# Side-chain replacements in a nanobody against a BolA-like protein

The starting design was a 121-residue nanobody, modelled against the strands and C-terminal helix of a BolA-like protein.

Target sequence: MSMNADDLIAFLQTHFPDAFIQAANQGTKFDVRVVDASFEGKRAVQRQQTVYALVNDKIASGDIHALNIQALTPAEWDVQSQG

Starting nanobody: QVQLVESGGGLVQPGGSLRLSCAASGFTINNHSMTWVRQAPGKGPEWIATILGSGATRYADSTKGRFTISRDNAKNTLYLQMTSLKPEDTALYYCARLRLIKSFREEIDYRGPGTQVTVSS

Structure prediction before any mutation:
């Protein structure tokens, strides 16, 4: 019926097979972190657009009403997680 | 259903070594940051080590150089290799899974029951 964070992780994992993906949701409002090497050399807006394009149908269907994206390389995630 | 089960604890003499295992079921361990925590009697929990989803590792100063966190993704198992054990390492050791919560923060959502390590001559 309704999509949850685990569903979003599973969907995105098919498009980023080697990524570390985390998600949390409160209803149809989602936070998603995608840690993937493919983001190397891409600016933040390019990374977000890549993720938005993948979930466009879910936004159109109403499964997602708000989506906050952290799109990071593994190196960036290592730095951020130190804290 | 998510489960974490530790094993490998026991009684060991000072200077000895142990390898702790944490068998995970109900999720894939490399999709989460995983951590080891210990708690000695009458003390608060003490963070020991974390392995990030990326594979990078972090260590507490108290055990750095003596303890090594690792994982075997094929076996869905987390490890803590402990060497040069001291009496002050005596504690209940448990593994824990971190999950994302709002505002991109992480917190422990599941932990195991722990395995006792006792370092005594």
């Amino acid at each position: 019926m309704s999509m949850n964070a685990d569903d979003l992780i599973a969907f995105l994992q098919t498009h980023f097979p080697d990524a570390f993906i985390q998600a949390a949701n409160q209803g149809t409002k989602f936070d998603v972190r995608v840690v993937d090497a493919s983001f190397e050399g891409k600016r933040a807006v390019q990374r977000q657009q890549t993720v938005y394009a993948l979930v466009n149908d879910k936004i159109a269907s109403g499964d997602i009403h708000a989506l906050n994206i952290q799109a990071l390389t593994p190196a960036e995630w290592d730095v951020q997680s130190q804290g | 259903q998510v489960q974490l089960v530790e094993s490998g604890g026991g009684l060991v003499q000072p200077g000895g070594s142990l390898r702790l295992s944490c068998a995970a079921s109900g999720f894939t361990i490399n999709n989460h940051s995983m951590t080891w925590v210990r708690q000695a009697p009458g003390k608060g929990p003490e963070w020991i080590a974390t392995i990030l989803g990326s594979g990078a590792t972090r260590y507490a100063d108290s055990t750095k150089g003596r303890f090594t966190i690792s994982r075997d993704n094929a076996k869905n198992t987390l490890y803590l290799q402990m060497t040069s054990l001291k009496p002050e390492d005596t504690a209940l050791y448990y593994c824990a899974r971190l999950r994302l919560i709002k505002s991109f923060r992480e917190e422990i959502d599941y932990r195991g029951p722990g395995t006792q390590v006792t370092v005594s001559s």

Residues are numbered sequentially along each chain, without an antibody numbering scheme. The nanobody's CDR2 loop faced the helix, where Leu52 rested on target Ser81, Ser54 hydrogen-bonded to target Asp78, and Arg58 reached target Asp78 and Gln82. CDR3 lay across the strands through Leu100, Ser103, Phe104 and Glu106.

All structures and changes in binding described here were computed, not measured. Each trial was built on and compared with the baseline, the best design up to that point.

Trial 1. His32Tyr in CDR1 was paired with Ser103Gly in CDR3. The histidine had grazed target Phe20, and the serine's backbone had hydrogen-bonded to target Asp31. The pair was predicted to stabilize the complex and entered the baseline. Both contacts persisted, while binder Lys102 settled against target Ala24, Asn25 and Asp31. Binder Ser54 lost its bond to target Asp78, and Leu100 its packing on target Asp31. Glycine may have let the loop adjust, but neither replacement was tested alone.

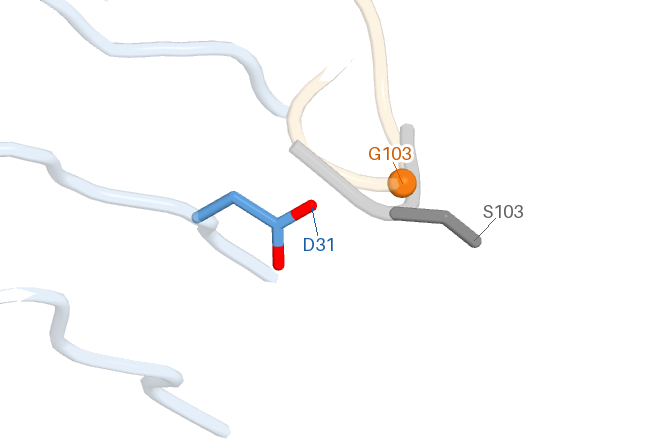
Ser103Gly beside target Asp31, with the old side chain in gray, the new residue in orange and the target in blue. Each close-up shows one of several predicted models, with close polar atoms joined by dashes; the discussion ignores those that don't recur across predictions.

Trial 2. Ser54Leu changed a CDR2 serine that now only brushed target Phe20 and Trp77. The prediction was a large stabilization of the complex, and the leucine was carried forward. It packed against target Phe20, Val35 and Pro74. These residues form a nonpolar patch where the strands meet the helix, and leucine probably shielded it from water in a way that a small, polar serine could not.

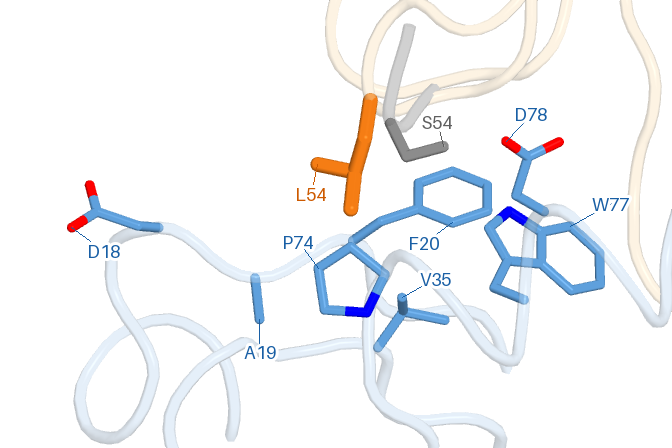
Ser54Leu among target residues including Phe20, Val35, Pro74 and Trp77.

Trial 3. Asn31Arg put a long, charged side chain in CDR1, where asparagine had made glancing contact with target Phe20. Predicted stability stayed about the same, so the baseline stood. The arginine reached target Gln13, but a contact at the edge of the site apparently added little.

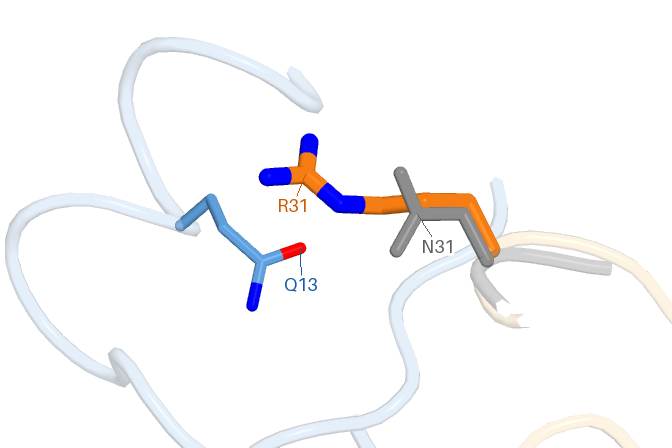
Asn31Arg with target Gln13.

Trial 4. Leu54Tyr and Ala56Lys were made together in CDR2. The leucine had covered target Phe20, Val35 and Pro74, and the alanine had rested on target Asp78. This combination was predicted to destabilize the complex and was dropped. Yet tyrosine kept the packing and hydrogen-bonded to the backbone of target Asp18 and Val35, while lysine formed a salt bridge with target Asp78. Polar groups must shed water to make such bonds, and the new ones may not have repaid that cost.

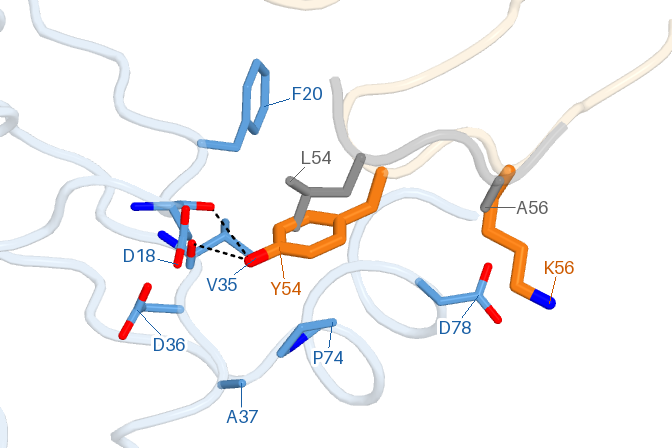
Leu54Tyr and Ala56Lys with target residues including Asp18, Phe20, Val35, Pro74 and Asp78.

Trial 5. Ser33Asn enlarged a CDR1 residue that lightly touched target Phe20. It was predicted neither to stabilize nor to destabilize the complex appreciably, and serine stayed. Asparagine packed more fully on that ring, suggesting there was room for a larger polar group but little reward.

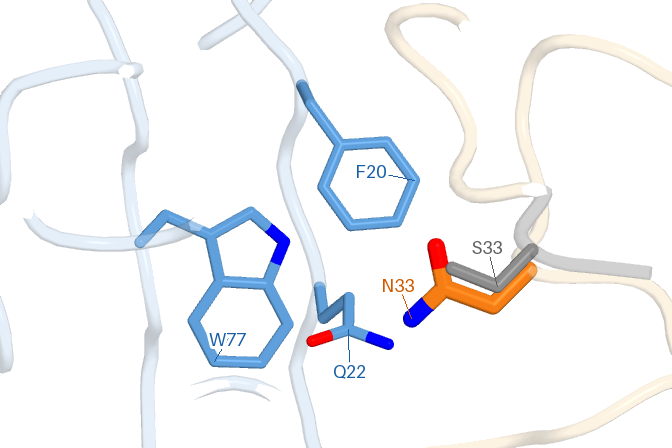
Ser33Asn near target Phe20, Gln22 and Trp77.

Trial 6. Leu100His and Glu106Trp altered two CDR3 contacts: leucine's packing on target Gln22 and Ala23, and glutamate's hydrogen bond to target Gln22. Together they were predicted to destabilize the complex greatly, and neither was kept. The nanobody could no longer be placed reliably, so its new contacts were unknown. Losing both a nonpolar contact and a polar partner may have unseated the loop.

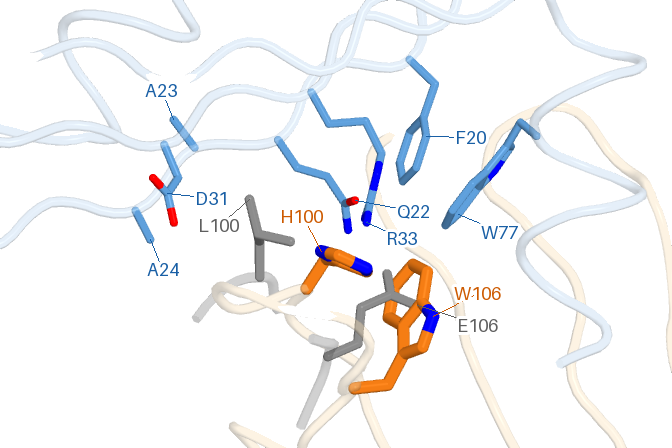
Leu100His and Glu106Trp laid onto the earlier design's pose, near target Gln22, Ala23, Arg33 and Trp77.

Trial 7. Tyr32Arg and Leu54Glu introduced charges where tyrosine had skimmed target Phe20 and leucine had sat on target Phe20, Val35 and Pro74. A large destabilization was predicted, leaving the baseline unchanged. Arginine found no lasting contact, and glutamate traded the packing for a hydrogen bond to target Trp77. A carboxylate is a poor match for a nonpolar patch, which probably explained much of the loss, though the arginine may have contributed.

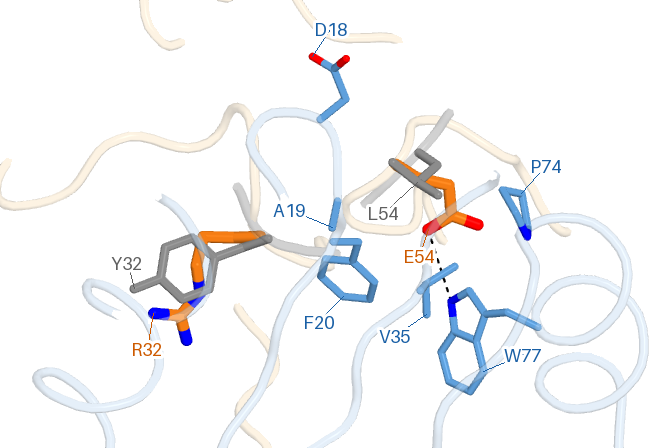
Leu54Glu and Tyr32Arg with target residues including Phe20, Val35, Pro74 and Trp77.

Trial 8. Ser33Ala removed the hydroxyl from the serine at the fringe of target Phe20. The replacement was predicted to destabilize the complex sharply and was discarded. Alanine touched that ring just as lightly, so the contacts did not explain the result. Since asparagine was tolerated here, a polar group may help support the nanobody's own loops.

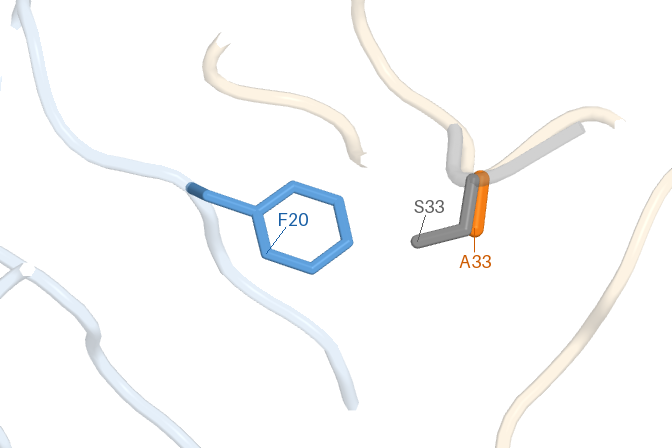
Ser33Ala beside target Phe20.

Trial 9. Leu100Asn came with Lys102Ser. In CDR3, the leucine had lain on target Gln22 and Ala23, while the lysine had packed against target Ala24, Asn25 and Asp31, forming a salt bridge with the last. The complex was predicted to be strongly destabilized, and the baseline held. No dependable binding arrangement emerged. The short polar side chains plausibly supplied neither the nonpolar surface nor the charge pairing of the originals.

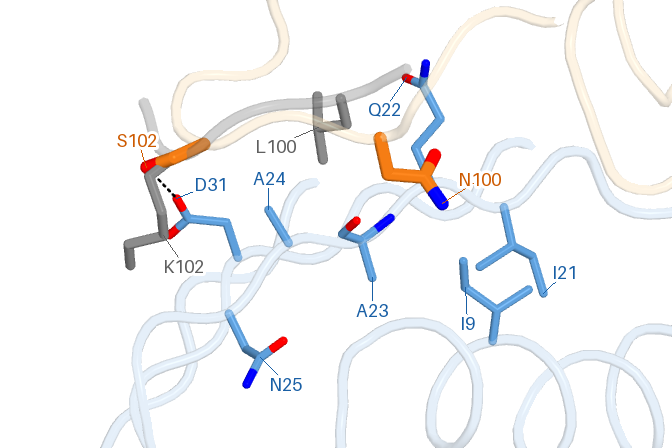
Leu100Asn and Lys102Ser with target residues including Gln22, Ala23, Ala24, Asn25 and Asp31.

Trial 10. Arg58Gln neutralized a CDR2 residue facing the helix. Arginine had made a salt bridge with target Asp78, hydrogen-bonded to that residue's backbone and to target Ser81, and packed on target Asp78 and Gln82. Glutamine was predicted to destabilize the complex greatly and was not adopted. It bonded only to target Ser81, suggesting that hydrogen bonding alone could not stand in for arginine's charge and reach.

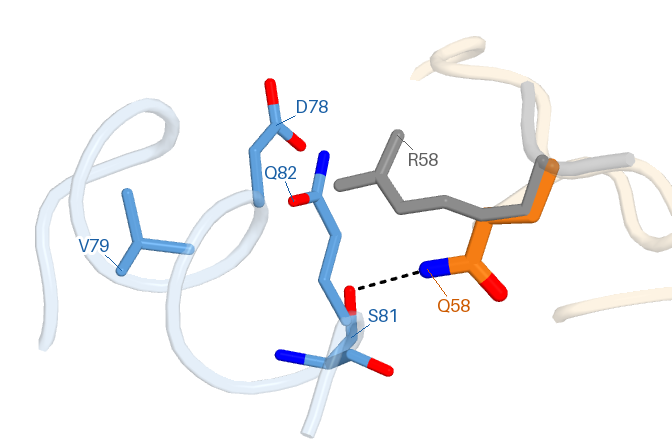
Arg58Gln alongside target Asp78, Val79, Ser81 and Gln82.

Trial 11. Ile101Gly and Phe104Trp were combined in CDR3. Isoleucine had only grazed target Ala24 and Asp31, whereas phenylalanine had spanned target Asp31, Val32, Arg33, Asn68, Ile69 and Gln70, with a backbone hydrogen bond to target Arg33. These replacements were predicted to stabilize the complex, and both joined the baseline. Tryptophan kept the same partners, and glycine had no steady contact. Binder Leu100 gained packing on target Asp31 and Glu106 on target Gln22, while binder Lys102 lost its packing. The larger ring may have covered the strands better, or glycine may have eased the loop into place.

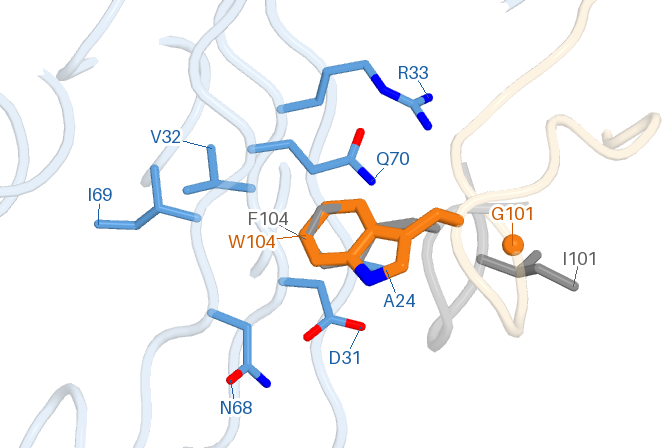
Phe104Trp and Ile101Gly with target residues including Ala24, Asp31, Arg33, Asn68 and Gln70.

Trial 12. Leu98Asn and Arg99Thr changed the start of CDR3, where leucine had brushed target Gln22 and arginine had formed a salt bridge with target Asp6. The predicted effect was a large destabilization, so both were set aside. Each new residue touched target Gln22 only faintly, and the salt bridge was gone. Binder Leu52 also lost its packing on target Trp77, and Leu100 on target Ala24, hinting at a disturbance beyond the missing charge.

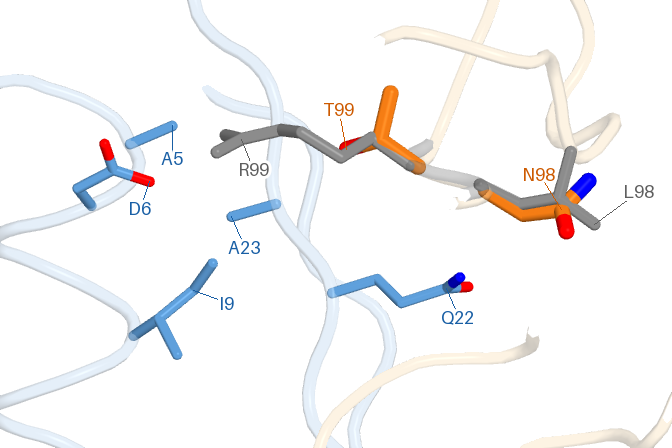
Arg99Thr and Leu98Asn near target Ala5, Asp6, Ile9, Gln22 and Ala23.

Trial 13. Arg58Tyr placed an aromatic ring against the helix. In this baseline, arginine had paired with the charge of target Asp78, bonded to the backbone of target Asp78 and Ser81, and leaned on target Gln82. Tyrosine was predicted to destabilize the complex severely, and arginine remained. The ring kept the bond to the target's Asp78 backbone and the packing on its Gln82, but not the salt bridge, and binder Gly53 lost its backbone bond to target Trp77. As with glutamine, the missing positive charge was a likely cause.

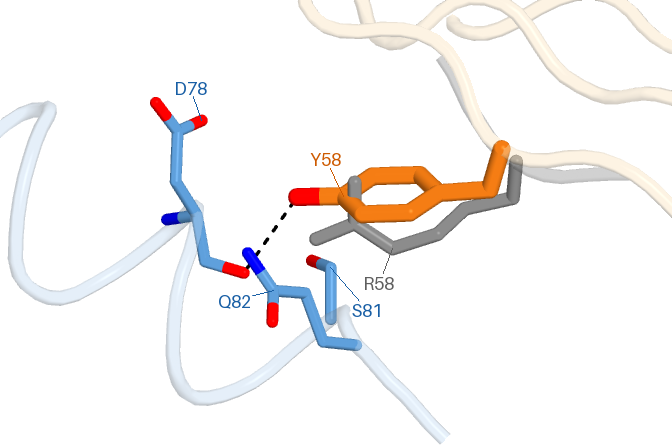
Arg58Tyr with target Asp78, Ser81 and Gln82.

Trial 14. Trp104Asp exchanged the ring lying across target Asp31 to Arg33 and Asn68 to Gln70 for a small acid. A strong destabilization of the complex was predicted, and the variant went no further. Its position on the target was uncertain. Aspartate offers little surface for packing, and its charge may also have been repelled by target Asp31.

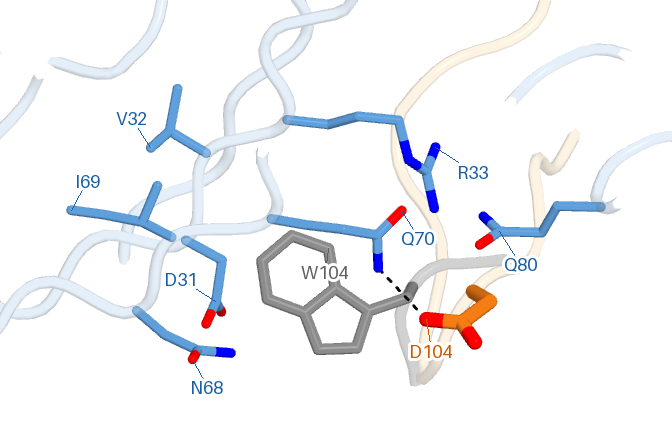
Trp104Asp with target residues including Asp31, Val32, Arg33, Asn68, Ile69 and Gln70.

Trial 15. Arg99Tyr and Trp104Met replaced the arginine paired with target Asp6 and the tryptophan covering the strands. The predicted stability of the complex was essentially unchanged, and the baseline was retained. However, the nanobody sat differently. Tyrosine packed on target Lys29, Asp31, Ala66, Leu67 and Asn68 and hydrogen-bonded to target Asp31. Methionine met target Gln48, Gln49 and Tyr52, with a backbone bond to the last. The tie therefore did not show that either replacement suited the original site.

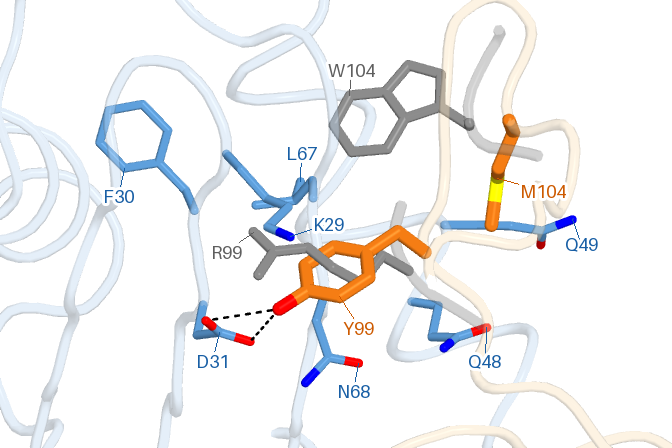
Trp104Met and Arg99Tyr, with the old binder laid onto the new pose, near target Lys29, Asp31, Gln48, Gln49 and Asn68.

Trial 16. Trp104Leu and Glu106Ser shrank two CDR3 side chains. Tryptophan had covered the strands around target Arg33, and glutamate had hydrogen-bonded to target Gln22 while packing on it and on target Trp77. The pair was predicted to destabilize the complex greatly and was rejected. Modelling gave no trustworthy placement, perhaps because the smaller residues left too little surface to anchor the loop.

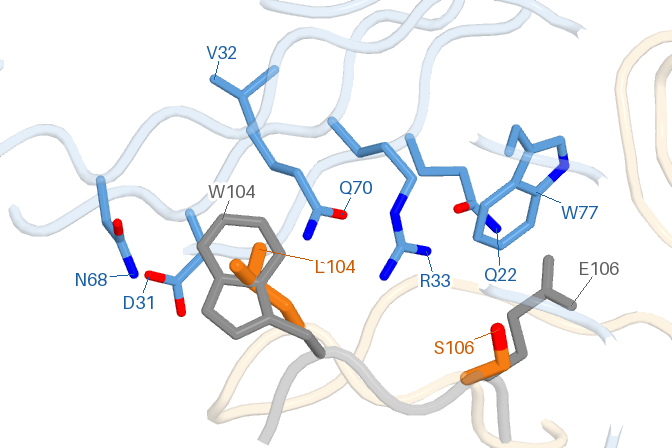
Trp104Leu and Glu106Ser with target residues including Gln22, Asp31, Arg33, Gln70 and Trp77.

Trial 17. Leu52Tyr and Leu100Ser involved both main loops. The CDR2 leucine had rested on target Trp77 and Ser81, and the CDR3 leucine on target Gln22, Ala23, Ala24 and Asp31. The complex was predicted to be heavily destabilized, so both leucines stayed. The variant had no well-defined pose. Tyrosine may have crowded the helix, or serine may have left the strand uncovered, but the two effects could not be separated.

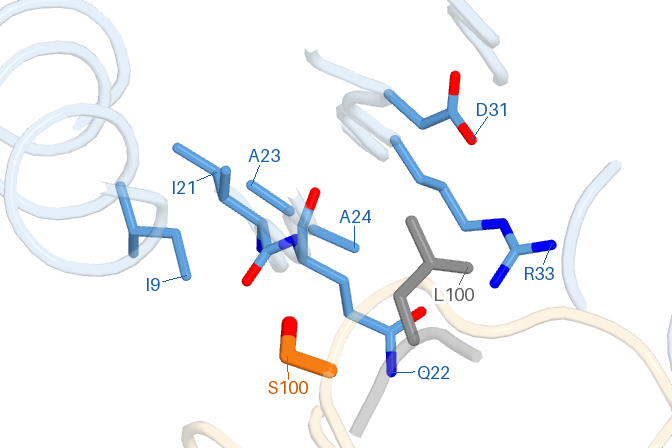
Leu100Ser, with the variant laid onto the earlier design's pose, near target Gln22, Ala23, Ala24 and Asp31.

Trial 18. Leu54Val shortened the side chain on target Phe20, Val35 and Pro74 while keeping it nonpolar. Valine was predicted to destabilize the complex by a wide margin and was not kept. It packed on target Val35, Pro74 and Trp77 but no longer on Phe20, and binder Gly53 lost its backbone bond to target Trp77. The patch seemed to need leucine's reach as well as its oily character.

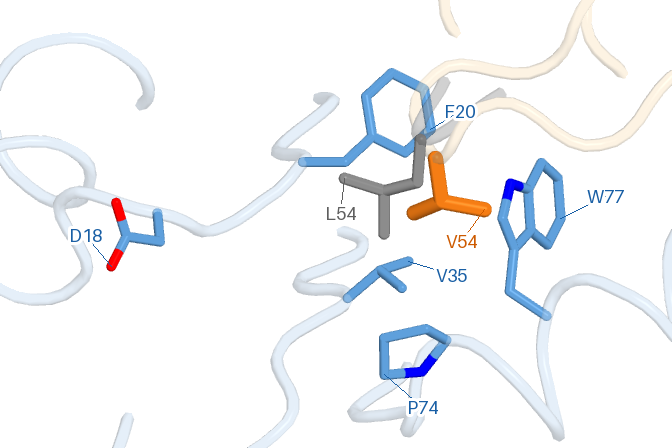
Leu54Val among target Asp18, Phe20, Val35, Pro74 and Trp77.

Trial 19. Glu106Asp trimmed one methylene from the acid that had bonded to target Gln22 and packed on target Gln22 and Trp77. The predicted destabilization was large, and glutamate stayed in the baseline. Aspartate kept the hydrogen bond and even gained a salt bridge with target Arg33, but it lost the packing. Glutamate's extra length probably mattered more than the added charge pair.

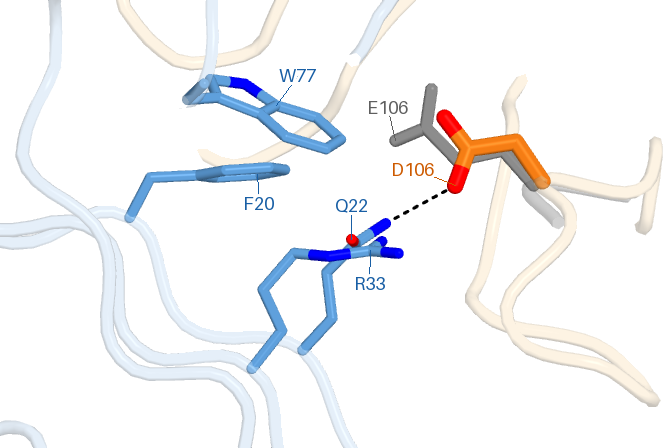
Glu106Asp with target Phe20, Gln22, Arg33 and Trp77.

The best design overall came from trial 11 and carried His32Tyr, Ser54Leu, Ile101Gly, Ser103Gly and Phe104Trp. It was predicted to form a far more stable complex than the starting design, and its interface was modelled with confidence.

Final nanobody: QVQLVESGGGLVQPGGSLRLSCAASGFTINNYSMTWVRQAPGKGPEWIATILGLGATRYADSTKGRFTISRDNAKNTLYLQMTSLKPEDTALYYCARLRLGKGWREEIDYRGPGTQVTVSS

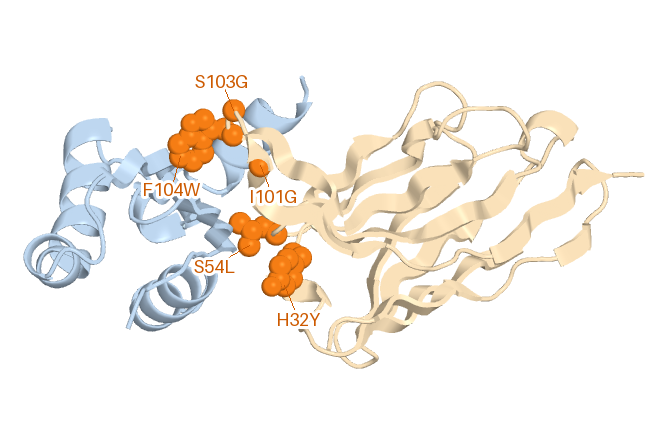
The whole final complex, with the target in pale blue, the binder in pale orange and the side chains that differ from the start as orange spheres.

Against this target, the predictions favored a binder that held the helix with CDR2 and the strands with CDR3. In CDR2, they preferred leucine at position 54 to cover target Phe20, Val35 and Pro74, and arginine at 58 to pair with target Asp78. Single replacements supported both preferences. Binder Leu52 and the Gly53 backbone added contacts with target Trp77.

In CDR3, the predictions favored a large aromatic residue at 104, lying across the strands around target Arg33, and glutamate at 106, long enough to pack on target Gln22 and Trp77. Nonpolar Leu100, positively charged Arg99 opposite target Asp6, and glycines at 101 and 103 also belonged to the preferred binder, although their evidence came only from paired replacements. In CDR1, position 33 fared better with polar serine or asparagine than with alanine.

The predictions argued against shortening binder residues 54 or 106, removing the charge at 58, or putting an acid at 104 and probably at 54. Extra hydrogen bonds and salt bridges were no guarantee of a predicted gain, and side-chain length and fit often appeared to count for more.